Designing a minibinder for a DUF4387 protein

The target is a DUF4387 domain-containing protein from Actinomycetota, and the sequence used may be a single domain of it.

Target sequence: METLRDLAKTLRSKNCDPFNTTFDVFFDDPHTYRRVKESGAINAADIAAMYGIQPDQVLGIYFLDGAMAFKVTIVKDIPSSDPDCKDVFGAHQHLQLSNVPIPERSCQ

Starting binder, 64 residues: NVIYLSGDSSNLDVRILDKIAKILNKILRKIVKKIDDDDLRDEIEDFYFDIISDLMDFVLRRLQ

The two are predicted to dock like this:
Amino acid sequence: METLRDLAKTLRSKNCDPFNTTFDVFFDDPHTYRRVKESGAINAADIAAMYGIQPDQVLGIYFLDGAMAFKVTIVKDIPSSDPDCKDVFGAHQHLQLSNVPIPERSCQ
Amino acid sequence: NVIYLSGDSSNLDVRILDKIAKILNKILRKIVKKIDDDDLRDEIEDFYFDIISDLMDFVLRRLQ
């Protein structure tokens, strides 16, 4: 089963605040973008589970159809400035999201 | 409170920015088609991605 990494043109992450991280996912094919959007694989419950947070810590999921892109915003339990934060610049936080399996069929 | 937004939203700001994003995407595709230098193409795409990211952030802030 193909993953988000296999289907996306680019995956990016950044820290927006001490506690917030965003993921931006870009596509270059409208069929592929629609497959990901309509699969249901990008949802608060699954994202929360993979990052070890509660679903209400997934602040937003925004599909911008015109750009074939989506954004996910989460609240982290440990701020990026905390000495215990293992990835202080946030460049690798998208790895878990990139591994999300995306069904090929609409009958999920 | 998970905010879920999509291009078929009834929110006018979401619909307007979706149309702007579509125009920007079309312009990007025309520009990168003419560029043979891979490094320059990547820089232009990164600039585009930054703009799209900022547009999504703008909409999210207005809905909060």
């Amino acid at each position: 089963m193909e993953t988000l990494r296999d289907l996306a043109k680019t995956l990016r992450s950044k820290n927006c605040d001490p506690f917030n991280t965003t993921f931006d996912v870009f596509f270059d094919d409208p069929h592929t973008y629609r497959r990901v959007k309509e699969s249901g694989a990008i949802n608060a419950a699954d994202i929360a589970a993979m990052y070890g947070i509660q679903p209400d810590q997934v602040l937003g999921i925004y599909f911008l159809d015109g750009a074939m892109a989506f954004k996910v915003t989460i609240v982290k339990d440990i701020p990026s400035s905390d000495p215990d934060c293992k990835d202080v610049f946030g460049a690798h936080q998208h790895l878990q999201l990139s591994n999300v399996p995306i069904p090929e069929r609409s009958c999920q | 409170n998970v905010i879920y937004l999509s291009g078929d939203s009834s929110n006018l700001d979401v619909r307007i920015l979706d149309k702007i994003a579509k125009i920007l995407n079309k312009i990007l595709r025309k520009i990168v088609k003419k560029i043979d230098d891979d490094d320059l193409r990547d820089e232009i795409e990164d600039f585009y991605f930054d703009i799209i990211s900022d547009l999504m952030d703008f909409v999210l802030r207005r809905l909060q």

The site includes a target strand running through I61, Y62, F63 and L64, the helical residues D65 to A67 just beyond it, and a neighbouring surface with F26, K9, R12, K14 and K71. The binder approaches with one strand and two helices. Every structure and every effect on binding described here comes from computation, not experiment. Each candidate is compared with its parent, the best design so far, and replacements are always in the binder.

Q: What do V2I and D57L do to the starting design?

A: The pair is predicted to be neutral, so the parent stays. On the binder strand, position 2 moves from target A44 to target D56. On the second helix, leucine gives up the salt bridges of D57 to target K14 and K71. Binder D54 takes over at K14, which may cushion the loss.

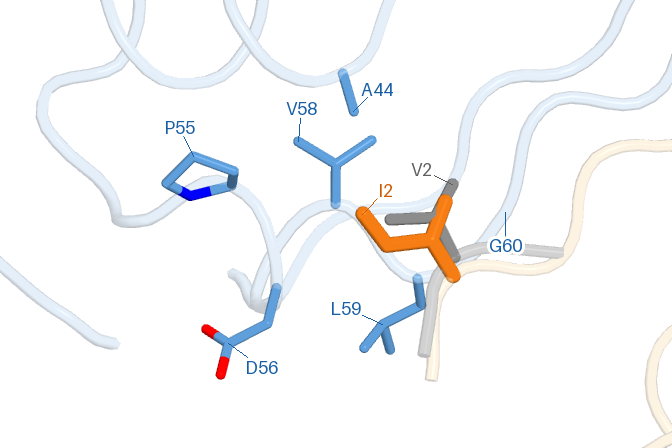
V2I near target A44 and D56, with the old side chain gray, the new one orange and target residues blue. Throughout, dashed lines are the polar contacts of just the one model drawn; the text follows the consensus of the predictions, so the two can differ.

Q: How do K22R and N25R fare on the first helix?

A: This candidate ranks higher and becomes the parent. Position 22 rests on target G66 as before. Where N25 only grazed the target, the longer R25 hydrogen-bonds to the G66 backbone and lies against A67 and M68. That makes it the likelier contributor, although the two are not tested separately and the binder strand also shifts its pairing.

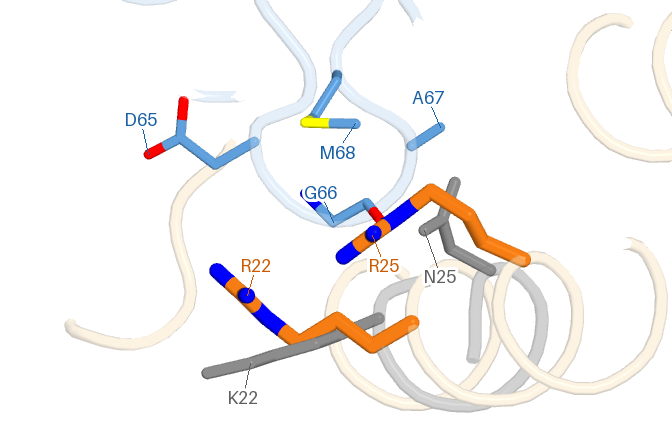
N25R and K22R beside target G66, A67 and M68.

Q: What about D50E with M56W?

A: The ranking hardly moves, and the parent is kept. In the second helix, tryptophan retains methionine's contacts with target Y62, L64 and K71 and adds A69 and F70, so there seems to be room for a large ring. E50 loses the salt bridge to target R12, and gain and loss may cancel.

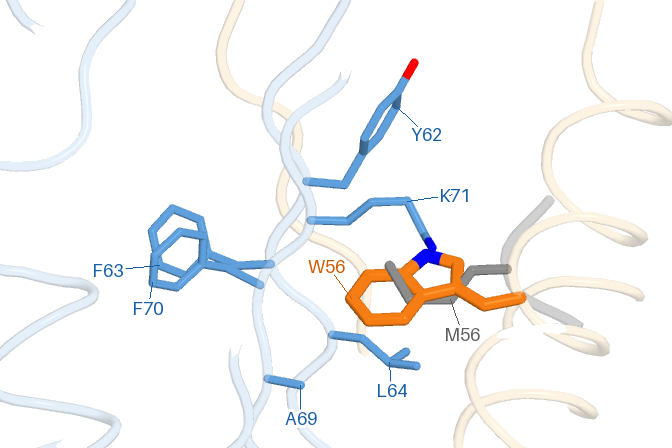
M56W among target Y62, L64, F70 and K71.

Q: What happens with R25T and M56D?

A: They come out behind in the prediction. Threonine keeps the hydrogen bond to target G66 but no longer covers A67 and M68. Aspartate at 56 forms a salt bridge with target K71, yet leaves Y62 and L64 and sits near the like-charged D24. The new bridge probably cannot repay the lost nonpolar contact.

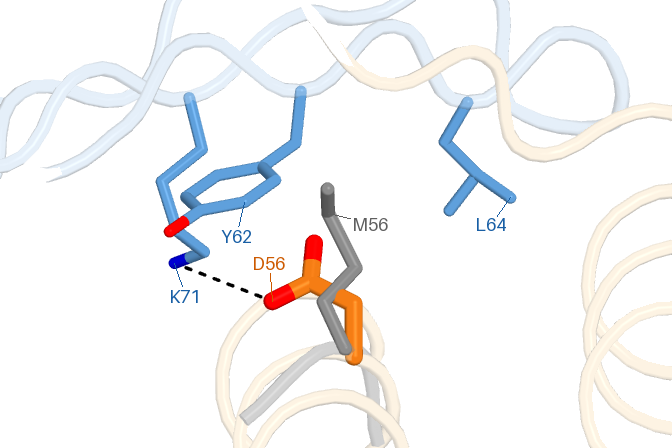
M56D near target Y62, L64 and K71.

Q: How does the binder respond to Y4D and I52W?

A: The pair is predicted to be strongly deleterious. On the strand, Y4 lies against target K37 and F63; aspartate pairs with K37 but abandons F63 and approaches the negative D65. On the second helix, tryptophan adds target L64 to the F26 and A67 that I52 touches. Lost aromatic contact, charge repulsion or crowding could each be responsible.

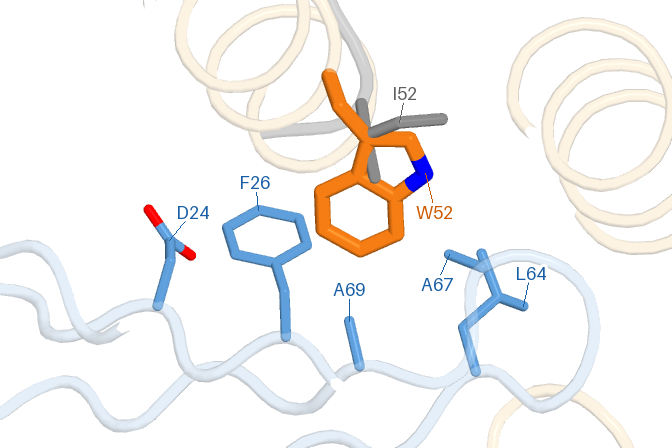
I52W against target F26, L64 and A67.

Q: Where do V2L and L5Y leave the design?

A: It ranks lower. Binder L5 makes backbone hydrogen bonds to target F63 and D65 and touches L64, whereas tyrosine loses these and lies on K37 and F63. Position 2 trades its packing on target I61 and F63 for a backbone bond to I61. The strand appears to slip into a less favorable alignment.

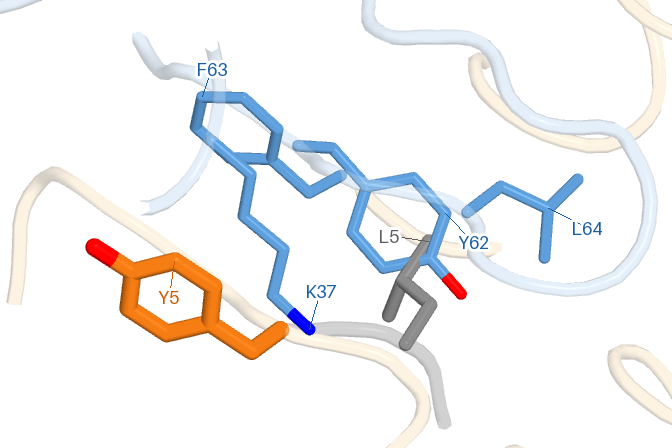
L5Y near target K37, F63 and L64.

Q: What comes of R22A and E45D?

A: The prediction puts them behind the parent. Alanine still touches target G66, and the shorter acid on the second helix still pairs with target K9, so local contacts do not explain the drop. Farther away, the start of the binder strand rearranges.

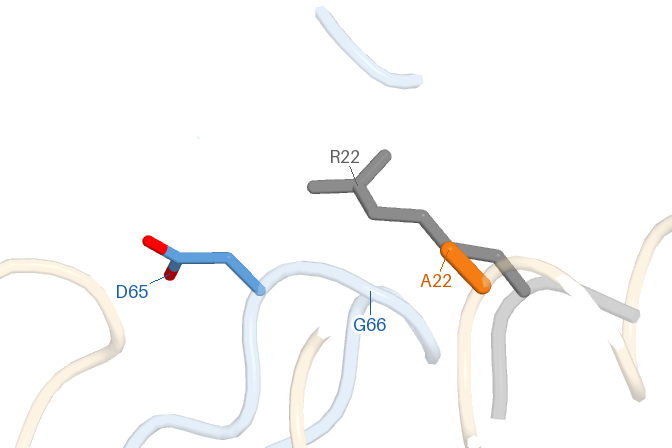
R22A beside target D65 and G66.

Q: What is the effect of R25A with L60A?

A: Together they are predicted to be deleterious. A25 loses arginine's hydrogen bond to target G66 and its contact with A67 and M68. Near the end of the second helix, A60 still meets target Y62, but a methyl group offers less surface than leucine. Either truncation could matter.

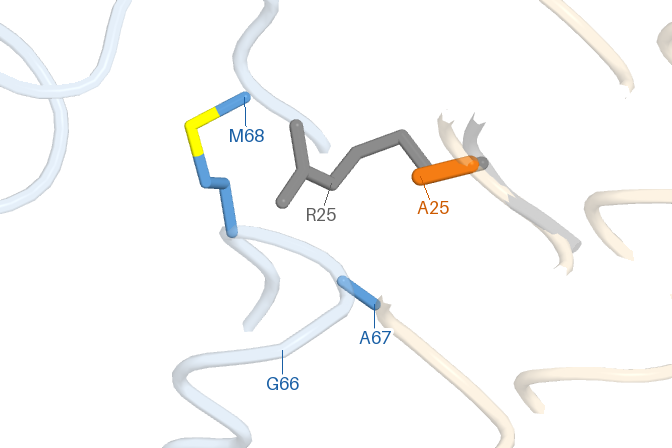
R25A facing target G66, A67 and M68.

Q: How about F49W and L60Q?

A: This candidate ranks lower. On the second helix, F49 sits on target T10, R12 and F26. Tryptophan keeps R12 and F26 but loses T10, and the bridge from binder E45 to target K9 disappears. Glutamine stays on target Y62, though a polar amide may suit that ring less well than leucine does.

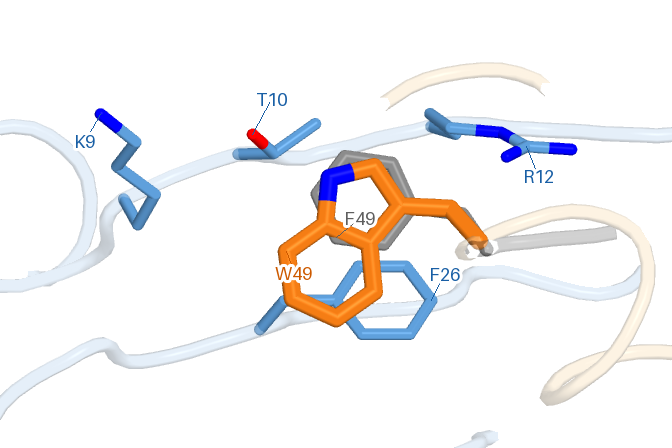
F49W near target K9, T10, R12 and F26.

Q: What follows from I52A and L60I?

A: The design comes out behind in the prediction. Alanine at 52 still touches target F26 but no longer reaches A67, plausibly leaving a gap in a nonpolar patch. Isoleucine at 60 keeps target Y62 and adds K71. The contacts point toward position 52 as the cost, without proving it.

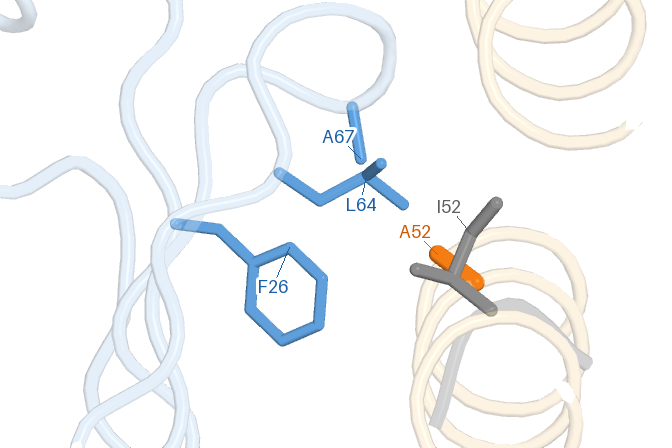
I52A near target F26, L64 and A67.

Q: What do N1P and K33D do?

A: The predicted effect is deleterious. Binder N1 shares a backbone hydrogen bond with target I61. With proline, that bond is gone and the strand shifts. Position 33, on the first helix, has no steady target contact in either form, so any effect of its charge reversal would probably be indirect.

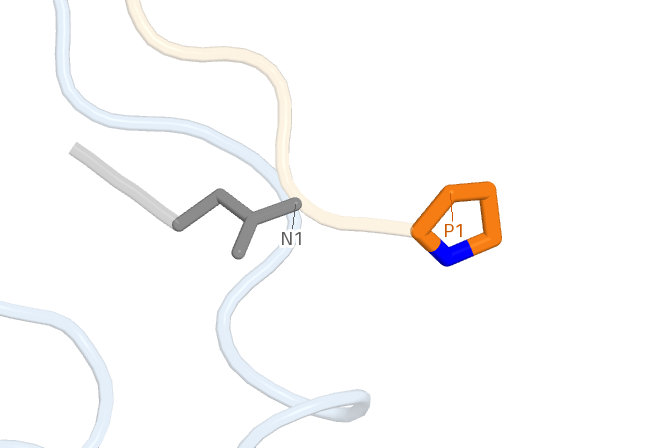
N1P, with the old binder laid onto the new pose and no target residue close enough to draw.

Q: How does the design fare with Y48P and L60K?

A: It ranks far lower, and no reliable bound arrangement emerges. In the parent, Y48 only brushes target A67 and L60 rests on target Y62. Proline may break the second helix, and lysine would bring a positive charge near target K71, but both explanations are inferences from general chemistry.

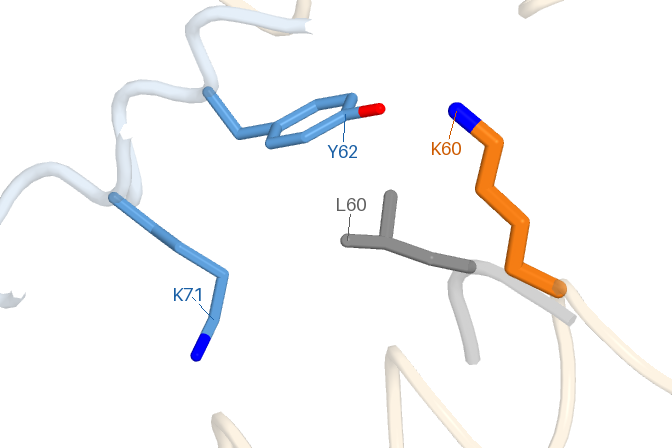
L60K near target Y62 and K71, with the variant laid onto the earlier design's pose.

Q: What happens with L5M and R25Q?

A: They come out behind in the prediction. Like tyrosine before it, methionine at 5 lies on target K37 and F63 and loses the backbone bonds to F63 and D65. Glutamine at 25 keeps only target M68, giving up G66 and A67. Both the strand and the first helix seem less well anchored.

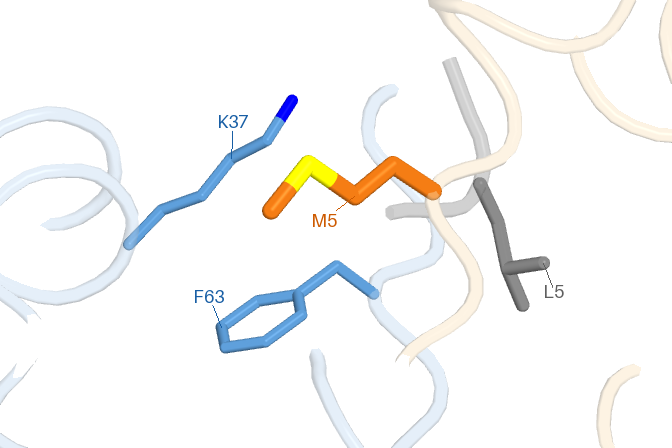
L5M near target K37 and F63, with the old binder laid onto the new pose.

Q: And I3P with R25M?

A: The candidate ranks lower. Proline still touches target Y62, but the backbone bonds of I3 to target I61 and F63 vanish, as expected of a residue with no amide hydrogen and a poor shape for strands. Methionine at 25 retains target A67, but loses M68 and cannot supply arginine's hydrogen bond to G66.

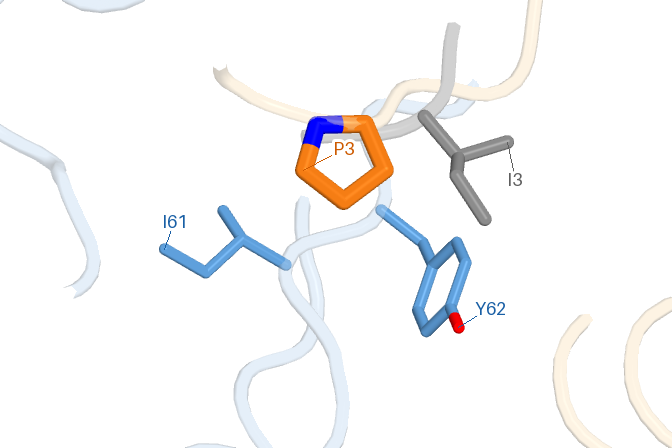
I3P beside target I61 and Y62.

Q: What is the result of S6N and L60I?

A: They are predicted to be beneficial, and this candidate becomes the parent. In the loop after the strand, serine scarcely reaches target D65, while asparagine rests against it and forms a hydrogen bond. I60 again adds target K71 to Y62. Since L60I also appears in a lower-ranked candidate, its own contribution is uncertain.

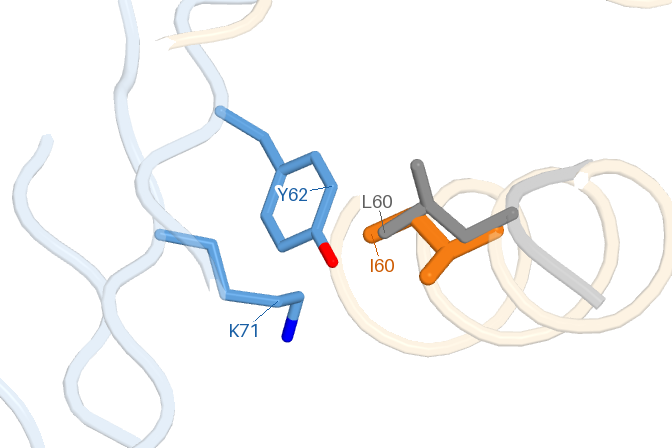
L60I against target Y62 and K71.

Q: How do N6F and Y48R fare?

A: This pair comes out far behind in the prediction. Phenylalanine loses the hydrogen bond to target D65, settles on Y62 and L64 and makes a backbone bond to F63, while the strand's pairing shifts. Position 48 only brushes target A67 before and after. The displaced strand is a plausible cause, though losing the tyrosine could also affect the binder's own fold.

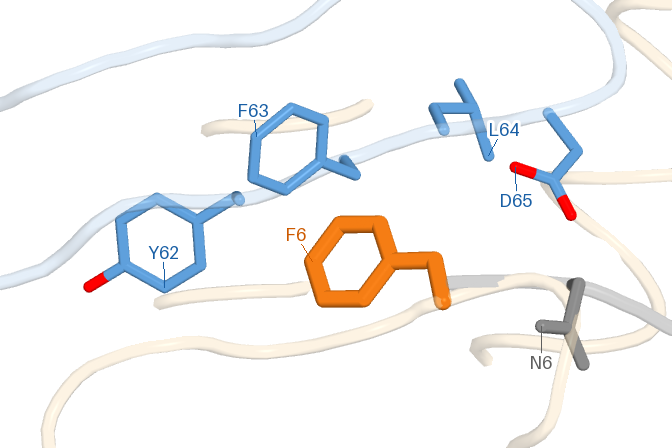
N6F near target Y62, F63, L64 and D65.

Q: What do L17F and A21V do on the first helix?

A: They rank lower, and the parent stands. Phenylalanine adds target A67 to the L64 that leucine touches, but valine loses alanine's contact with L64 while keeping G66 and A67. Binder N6 also leaves target D65, and binder R22 leaves G66. The extra bulk may disturb a close fit.

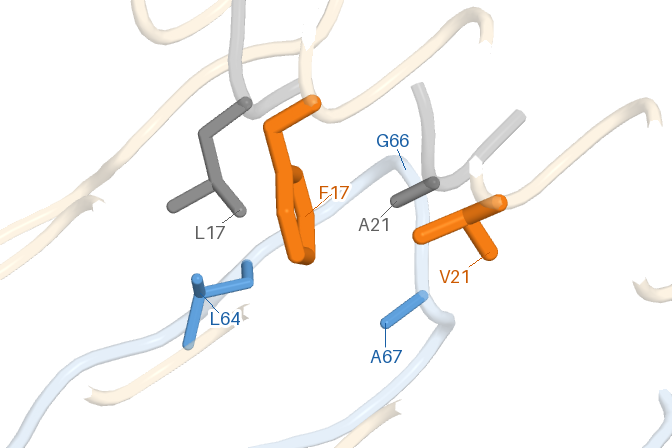
A21V and L17F against target L64, G66 and A67.

The best design overall carries S6N, K22R, N25R and L60I. It ranks higher than the start, and its interface is predicted with confidence.

Final sequence: NVIYLNGDSSNLDVRILDKIARILRKILRKIVKKIDDDDLRDEIEDFYFDIISDLMDFVIRRLQ

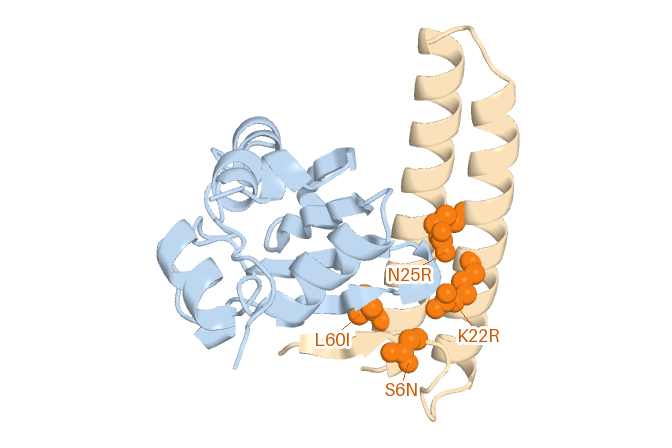
The final complex, with the target pale blue, the binder pale orange and side chains that differ from the start as orange spheres.

Because replacements come in pairs, preferences at single positions remain inferences. The predictions favor a binder strand paired with target I61 to D65, with I3 and L5 supplying backbone bonds, aromatic Y4 on target F63, and a small polar side chain such as N6 meeting target D65. On the first helix, they favor leucine at 17 and small alanine at 21 against target L64, with arginine at 22 and 25. R25 combines reach with a hydrogen bond to target G66, and every candidate that removes it ranks lower.

On the second helix, the predictions favor nonpolar side chains: F49 and I52 on target F26, and M56 and I60 on target Y62 and K71, with tryptophan apparently tolerated at 56. Binder acids at 45, 50, 54 and 57 meet the target's positive residues, though the bridges from 50 and 57 can each be lost in a candidate that holds its rank. The predictions argue against proline in the strand or second helix, acids at 4 and 56, and added bulk at 5, 6, 17 and 21.